# Side-chain replacements in a minibinder for Pseudomonas DNA polymerase III subunit delta

The target is DNA polymerase III subunit delta from Pseudomonas.

Target sequence: MNQHDQAAGLRQWAQQRVAQPTLMLFGSAKEAALAEQTLERWHRQGQRWVGDPACWQVRAVDNYRSDLPERWGVWIDSDLDAFRRTFTTLRRLREQGGPVQVLALHAGFAQQGLLNNLREAVQRYLGVRLLLITETHT

Starting binder: SAEKEVEELKDALGELIKQFHKLKKEGASAEKLKAVIKEAEVLFDKFLKLRPLVKGDHDEIIFKYYYLKLQGSVIDELEELKEETKKEEKKENN

Predicted structure:
Amino acid sequence: MNQHDQAAGLRQWAQQRVAQPTLMLFGSAKEAALAEQTLERWHRQGQRWVGDPACWQVRAVDNYRSDLPERWGVWIDSDLDAFRRTFTTLRRLREQGGPVQVLALHAGFAQQGLLNNLREAVQRYLGVRLLLITETHT
Amino acid sequence: SAEKEVEELKDALGELIKQFHKLKKEGASAEKLKAVIKEAEVLFDKFLKLRPLVKGDHDEIIFKYYYLKLQGSVIDELEELKEETKKEEKKENN
């Protein structure tokens, strides 16, 4: 049973054959399902970079590995403690050698103060550029 | 030492959080609550000047400061909502 590293390689090869973008989510499978809903919402709002939401593969993982795809996101809850949880998650990602750009995914009604403070803090103290998508209200 | 000063700043931020909650429980005005947050900003600026001189990340200081800063954003949103309600009531009366 020492073929675990080869299984990861075969999985990576299979992904390279598909012209389907992959969003790695540093989080849980539950959050991956929420992220899929967010991509659908952004598509309906006219975010052209999303393209067809069904073309995205969203994969949740607990830990960073350098052999994983390079587009990363994090789910941000709406409660006041979400700042600490998300900041801590992003620090762990950075300590594992993860990317310095991370997409912020949320329910669309997240508190603006939370999102802005989090972006400022993770940029300043972790060197992480948190990508916040501007959503139209019109 | 810088390490001692950073620990004192962490403790002082903790006391401001306690003061903030006491004032909020007492029904203090948004102005009084924001004054506590401004005091926290002064302490945090001192921490930032000391940060290159100390080891470690000191995330708890960051959490304490941003907790208070986030409360300020909540206060601002509530004040804005109150003003919108007053404008709608004036339109109905005019």

Every structure here is predicted, and every binding outcome is inferred from those predictions rather than measured.

## Step 1: D to Q at position 59, I to V at position 62

Predicted binding for the Q59/V62 variant is far weaker than for the starting binder, which remains the working design. Both positions lie in the binder's third helix, where D59 forms a salt bridge with target R91 and I62 rests against target F87 and Y125.

The variant cannot be placed reliably on the target. Removing a charge and shortening a hydrophobic side chain could each hurt, but their effects cannot be separated here.

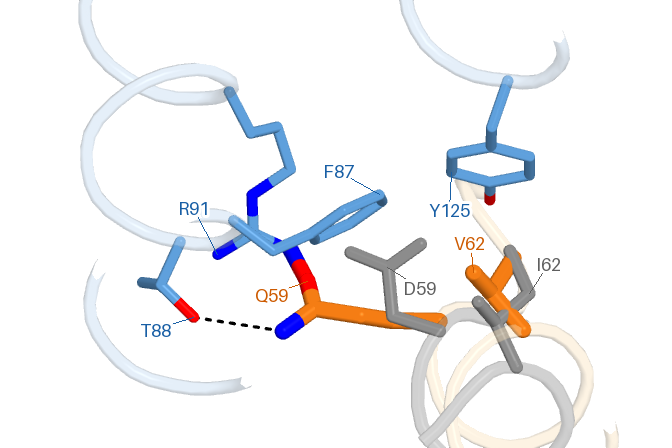
Binder D to Q at position 59 and I to V at position 62, with old side chains gray, new ones orange, and target F87, T88, R91 and Y125 blue. Dashes in these pictures mark polar contacts in a single prediction; the text goes by what most predictions agree on, which may be fewer bonds.

## Step 2: L to N at position 70

Of the working design and the N70 variant, the better predicted binder is the variant, by a wide margin. L70, in helix 3, lies against target G113 and L114. Asparagine keeps the L114 contact and adds a hydrogen bond to target N117.

Further along the helix, binder S73 now meets target G113 and hydrogen bonds to N117, while binder E77 bonds to the G113 backbone. This patch seems to reward hydrogen bonding, which leucine's side chain cannot supply. N70 is carried forward.

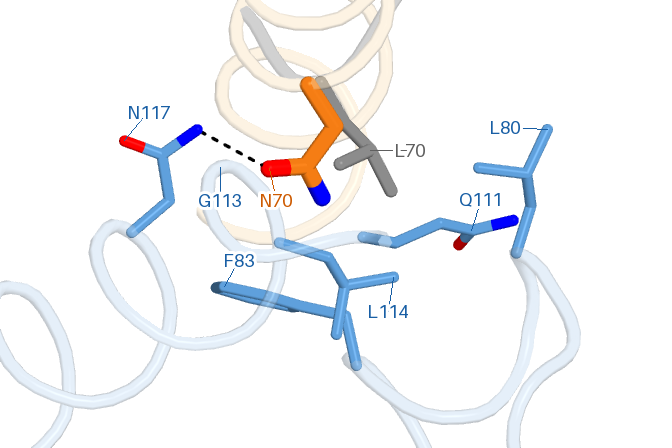
Binder L to N at position 70, with target G113, L114 and N117.

## Step 3: F to R at position 63, E to D at position 77

The expected effect of this pair is a large impairment, so neither is kept. In helix 3, F63 sits against target F83, R84 and F87. Arginine loses F83 and puts a positive charge beside R84, probably a poor exchange for an aromatic ring.

The shorter D77 no longer bonds to the target's G113 backbone. Two salt bridges also disappear, from binder E60 to target R84 and from binder K69 to target E120. Either replacement could contribute.

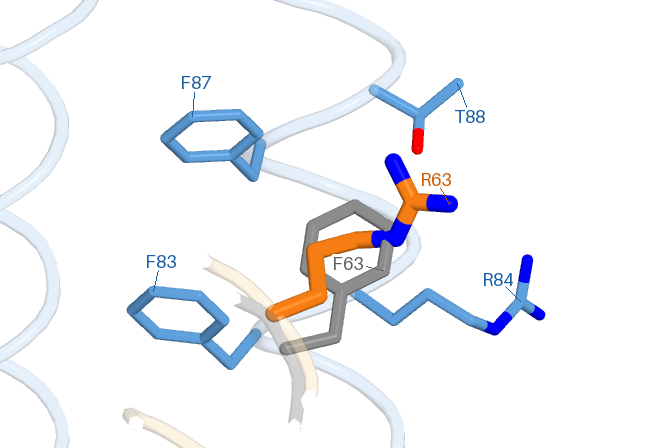
Binder F to R at position 63, with target F83, R84 and F87.

## Step 4: R to E at position 51, Y to F at position 66

Modelled binding for the E51/F66 variant falls far below the working design, which stays unchanged. R51, in helix 2, leans on target Y125, which glutamate only grazes. In helix 3, F66 keeps tyrosine's contacts with target F83, N117 and A121 but trades Y125 for E120. Binder L48 also picks up target R124.

Both replacements thus reduce contact with target Y125. That may explain the loss, though the charge reversal and the missing hydroxyl are not tested separately.

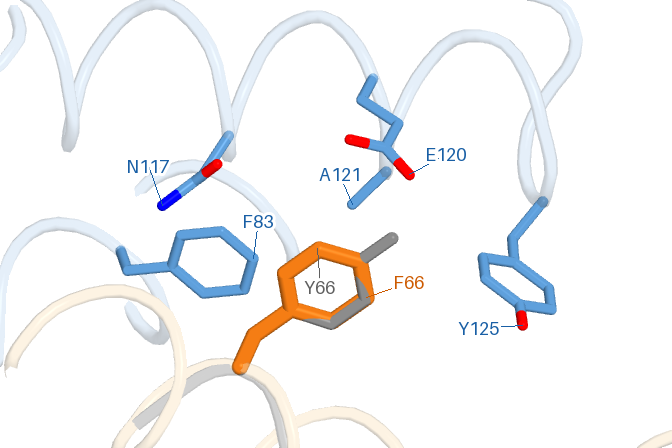
Binder Y to F at position 66, with target F83, N117, E120, A121 and Y125.

## Step 5: S to H at position 73

Between the working design and the H73 variant, the prediction strongly favors the working design. Serine and histidine both touch target G113 and hydrogen bond to target N117, so the contacts do not explain the difference. Possibly a ring is too bulky where helix 3 passes this close to the target. S73 stays.

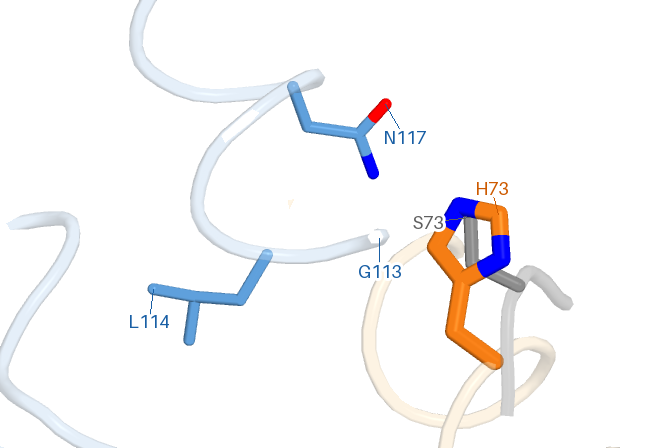
Binder S to H at position 73, with target G113, L114 and N117.

## Step 6: D to W at position 57

Tryptophan here is computed to be a severe impairment, and D57 is retained. This aspartate sits in the loop before helix 3 and forms a salt bridge with target R91, despite lying near the like-charged target E95.

The variant has no dependable docked arrangement to inspect. Lost charge pairing, the bulk of the indole ring, or both could be responsible.

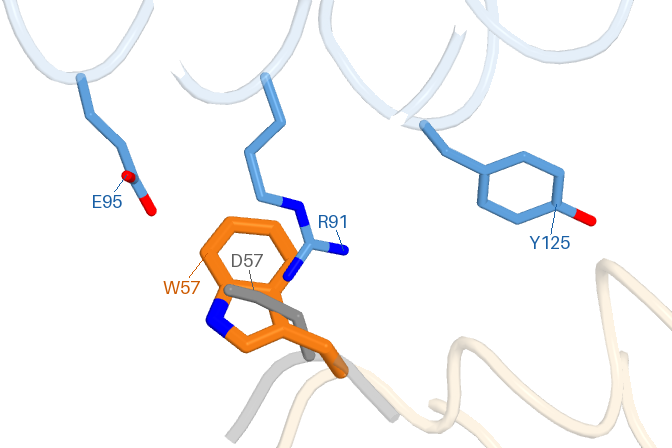
Binder D to W at position 57, with target R91, E95 and Y125.

## Step 7: F to I at position 44, Q to M at position 71

Predicted binding strength for the I44/M71 variant is higher than for the working design. F44, in helix 2, rests on target Y125, whereas isoleucine only brushes it. In helix 3, Q71 skims target L80, and methionine has no consistent partner in this model.

Elsewhere, binder Y66 gains contact with target E120. The replaced residues' own contacts do not account for the improvement, which may be indirect. Both replacements join N70 in the working design.

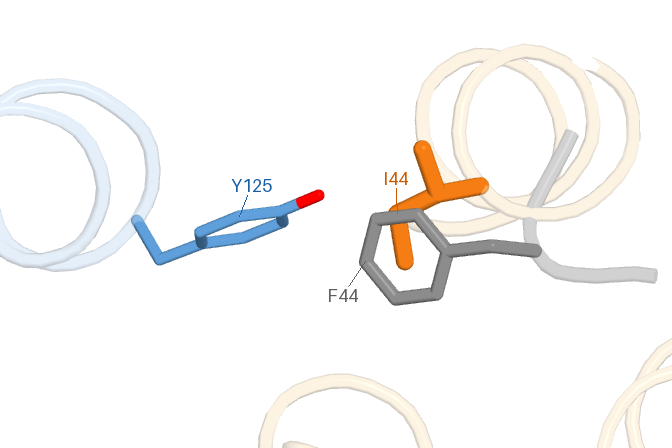
Binder F to I at position 44, with target Y125.

## Step 8: R to E at position 51, N to S at position 70

Against the E51/S70 variant, the working design is much the better predicted binder and is kept. R51 lies against target Y125 and hydrogen bonds to its backbone. Glutamate removes a like-charge approach to target R91 but makes no lasting contact, and binder D57 loses its salt bridge to R91.

Serine, shorter than asparagine, gives up target L114 and the hydrogen bond to target N117. The large drop may reflect damage to both regions.

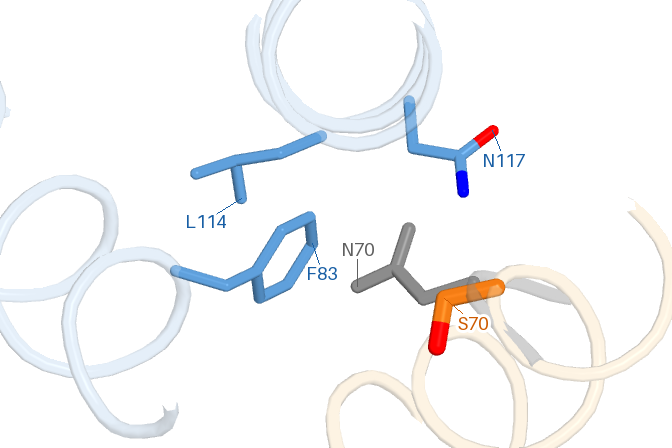
Binder N to S at position 70, with target F83, L114 and N117.

## Step 9: L to N at position 48, V to I at position 74

The prediction for this pair is a probable improvement. L48, in helix 2, contacts target R124 and Y125. Asparagine lets go of R124 but stays against Y125 and adds a hydrogen bond to it. In helix 3, V74 has no regular partner, while the larger isoleucine just reaches target L80, Q111 and L114.

The new hydrogen bond, the extra reach or both could supply the gain. N48 and I74 are carried forward.

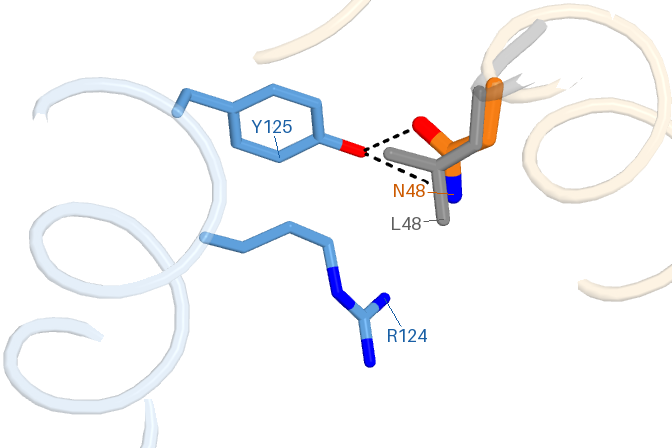
Binder L to N at position 48, with target R124 and Y125.

## Step 10: D to V at position 59, Y to L at position 66

The V59/L66 variant is predicted to bind far more weakly than the working design and is dropped. Valine still touches target R91 but loses the salt bridge and the contact with target F87. Y66 spans target F83, N117, E120 and A121 and hydrogen bonds to E120, whereas leucine reaches only N117.

Binder D57, F63 and S73 also lose packing against target R91, F83 and G113, respectively. Hydrophobicity alone seems a poor substitute for the original charge and shape.

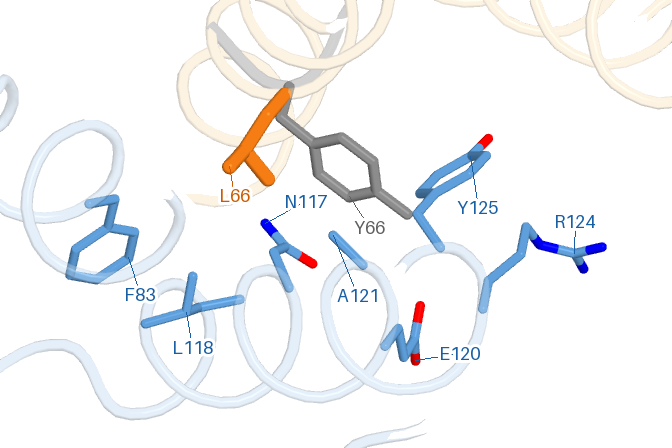
Binder Y to L at position 66, with target F83, N117, E120 and A121.

## Step 11: D to I at position 59, F to W at position 63

Of the working design and the I59/W63 variant, the better modelled binder is the working design, so it stands. Isoleucine preserves contact with target F87 and R91 but cannot form a salt bridge. Tryptophan keeps only target R84, losing F83 and F87, which suggests that a larger ring fits this spot less well.

Binder E60 loses its salt bridge to target R84, while binder I74 settles against target L114. The net loss cannot be assigned to one replacement.

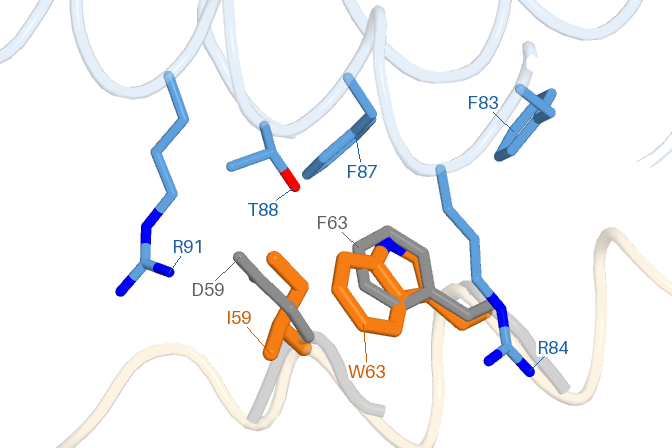
Binder F to W at position 63 and D to I at position 59, with target F83, R84, F87 and R91.

## Step 12: N to Y at position 48, Y to I at position 66

Together these are expected to cause a large impairment, and neither is kept. Y48 covers target R124 and Y125 but lacks asparagine's hydrogen bond. I66 retains only target A121, probably because a short, branched side chain cannot span the surface that tyrosine does.

Binder F63 loses target F83, and binder K69 loses its salt bridge to target E120. A new salt bridge from binder D45 to target R124 and a backbone hydrogen bond between K69 and target N117 apparently do not compensate.

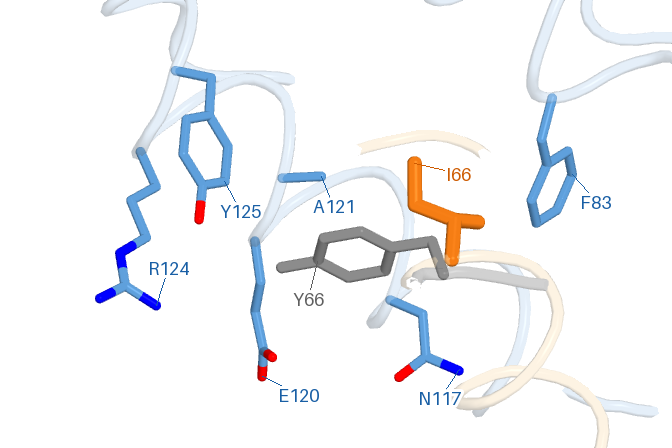
Binder Y to I at position 66, with target F83, N117, E120 and A121.

## Step 13: I to V at position 44, D to E at position 57

Predicted binding for the V44/E57 variant is about level with the working design, which is retained. Valine grazes target Y125 just as isoleucine does. E57 preserves the salt bridge to target R91 and avoids the close approach to target E95, although binder D59 loses contact with target F87.

Set beside the tryptophan result, this suggests that the loop accepts either acid as a partner for R91.

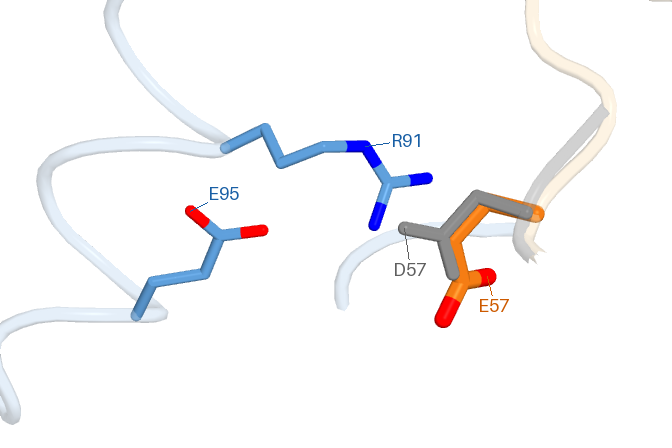
Binder D to E at position 57, with target R91 and E95.

## Step 14: I to Q at position 44, E to M at position 77

Neither the working design nor the Q44/M77 variant is the clearly better predicted binder, so nothing changes. Glutamine turns a glancing contact with target Y125 into a hydrogen bond. Methionine lies against target Q111 as E77 does, but loses the bond to the target's G113 backbone. The effects may cancel, or both positions may simply be tolerant.

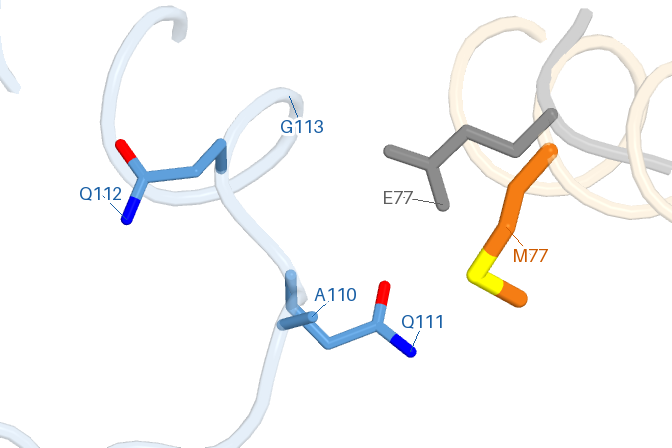
Binder E to M at position 77, with target Q111, Q112 and G113.

## Step 15: E to N at position 77

This replacement is computed to be a probable wash. Asparagine hardly reaches target Q111 and makes no hydrogen bond to target G113. Because nothing else is replaced, this is good evidence that E77's charge and its bond to the target backbone add little. The working design keeps E77.

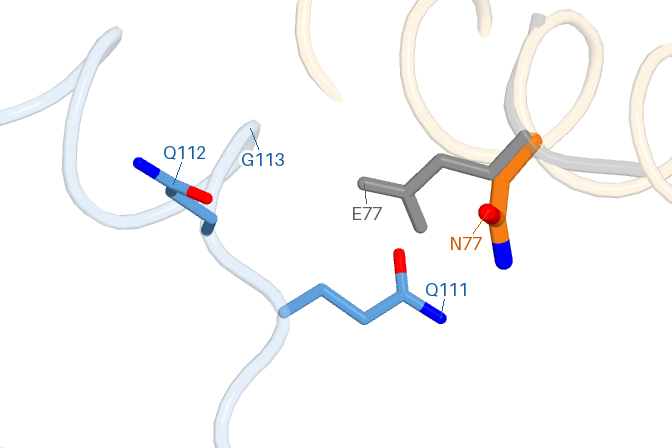
Binder E to N at position 77, with target Q111, Q112 and G113.

## Step 16: N to Y at position 48, D to E at position 59

Modelled binding for the Y48/E59 variant is weaker than for the working design, and it is set aside. Y48 again touches target R124 and Y125 without the hydrogen bond, and binder D45 again pairs with R124.

E59 keeps aspartate's contacts with target F87 and R91, salt bridge included, but binder D57 loses its packing against R91. The cost could come from the change at position 48 or from the longer acid disturbing its neighbor.

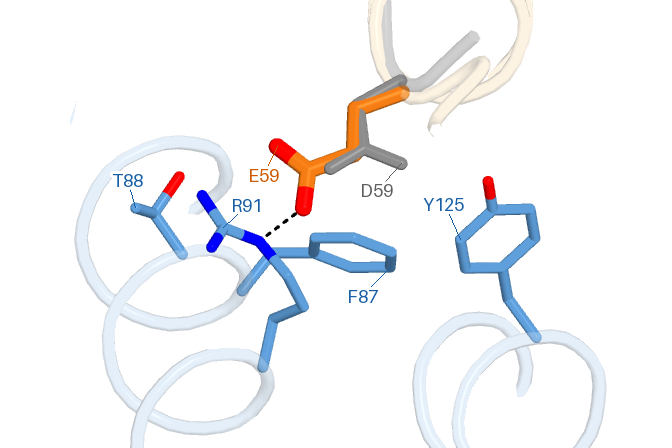
Binder D to E at position 59, with target F87, T88 and R91.

## Step 17: S to G at position 1, N to S at position 70

Between the working design and the G1/S70 variant, the prediction favors the working design, which carries on. Position 1, at the binder's N terminus, has no stable target contact with either residue.

S70 again loses target L114 and the hydrogen bond to target N117, and binder S73 loses its hold on target G113 and N117 too. Position 70 is therefore the likelier cause, although it is not isolated.

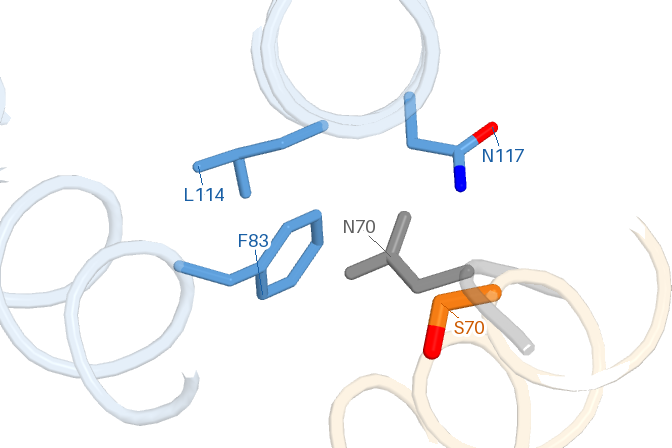
Binder N to S at position 70, with target F83, L114 and N117.

## Step 18: N to H at position 48, L to K at position 53

The expected effect of this pair is roughly neutral, and neither is adopted. Histidine touches and hydrogen bonds to both target R124 and Y125, while binder F47 loses contact with Y125. Position 53, also in helix 2, engages the target in neither form.

Histidine may be tolerated because it preserves a hydrogen bond to Y125, but its extra contacts bring no evident net gain.

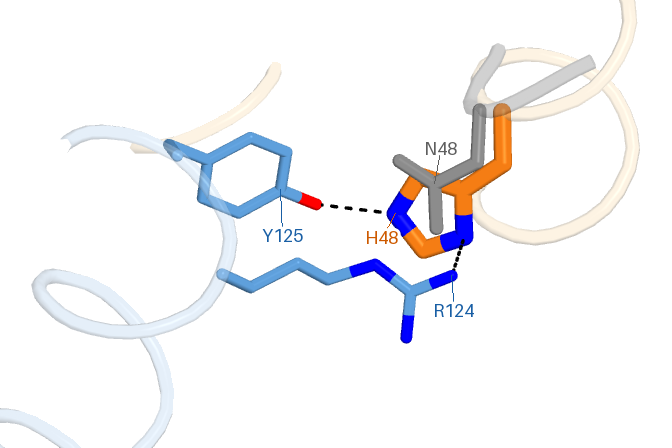
Binder N to H at position 48, with target R124 and Y125.

## Step 19: I to V at position 44, E to R at position 77

Predicted binding for the V44/R77 variant is about equal to that of the working design, which stays. Valine again skims target Y125. Arginine lies against target Q111 without bonding to the G113 backbone, and binder I62 gains target F83. Even a charge reversal appears acceptable at position 77, in line with the methionine and asparagine results.

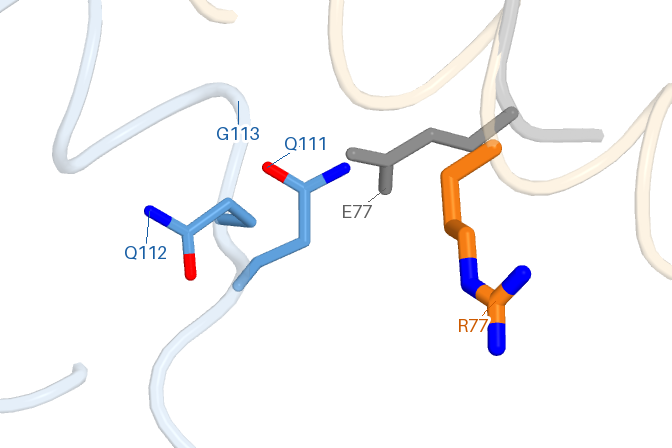
Binder E to R at position 77, with target Q111, Q112 and G113.

## The overall best design

The best design is the one from step 9, predicted to bind far better than the start. It carries F to I at position 44, L to N at position 48, L to N at position 70, Q to M at position 71 and V to I at position 74. Its interface is modelled with confidence, and in it binder M71 rests against target L80.

Final binder: SAEKEVEELKDALGELIKQFHKLKKEGASAEKLKAVIKEAEVLIDKFNKLRPLVKGDHDEIIFKYYYLKNMGSIIDELEELKEETKKEEKKENN

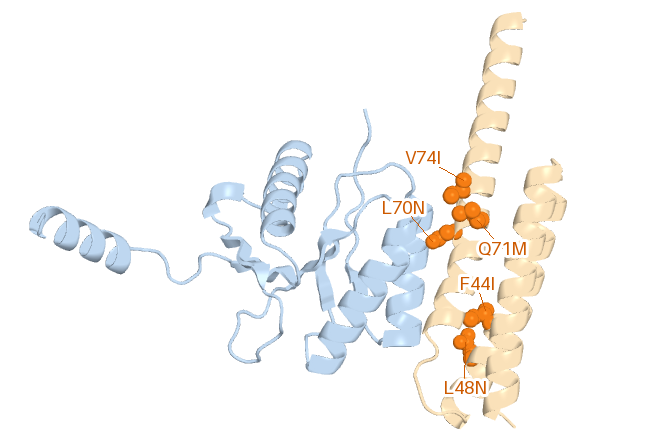
The final complex, with the target pale blue, the binder pale orange and side chains that differ from the start as orange spheres.

## What this target wants from a binder

The predictions favor an interface carried mainly by helix 3. Binder I62, F63 and Y66 cover the hydrophobic surface around target F83, F87, A121 and Y125, with Y66 also hydrogen bonding to target E120. Further along, they favor compact polar residues, binder N70 and S73, both bonding to target N117. Asparagine at 70 is the only gain traced to a single replacement.

Around this core, the favored designs match charges: binder D57 (or E57) and D59 face target R91, binder E60 faces target R84, and binder K69 faces target E120. From helix 2, they present R51 and a hydrogen-bonding N or H at position 48 to target Y125. Binder positions 44 and 77 accept varied side chains.

The predictions argue most directly against tryptophan at 57 and histidine at 73. They also disfavor leucine at 70 and, on the evidence of paired replacements only, serine at 70, tyrosine at 48, glutamate at 51 and every tested departure from D59, F63 or Y66.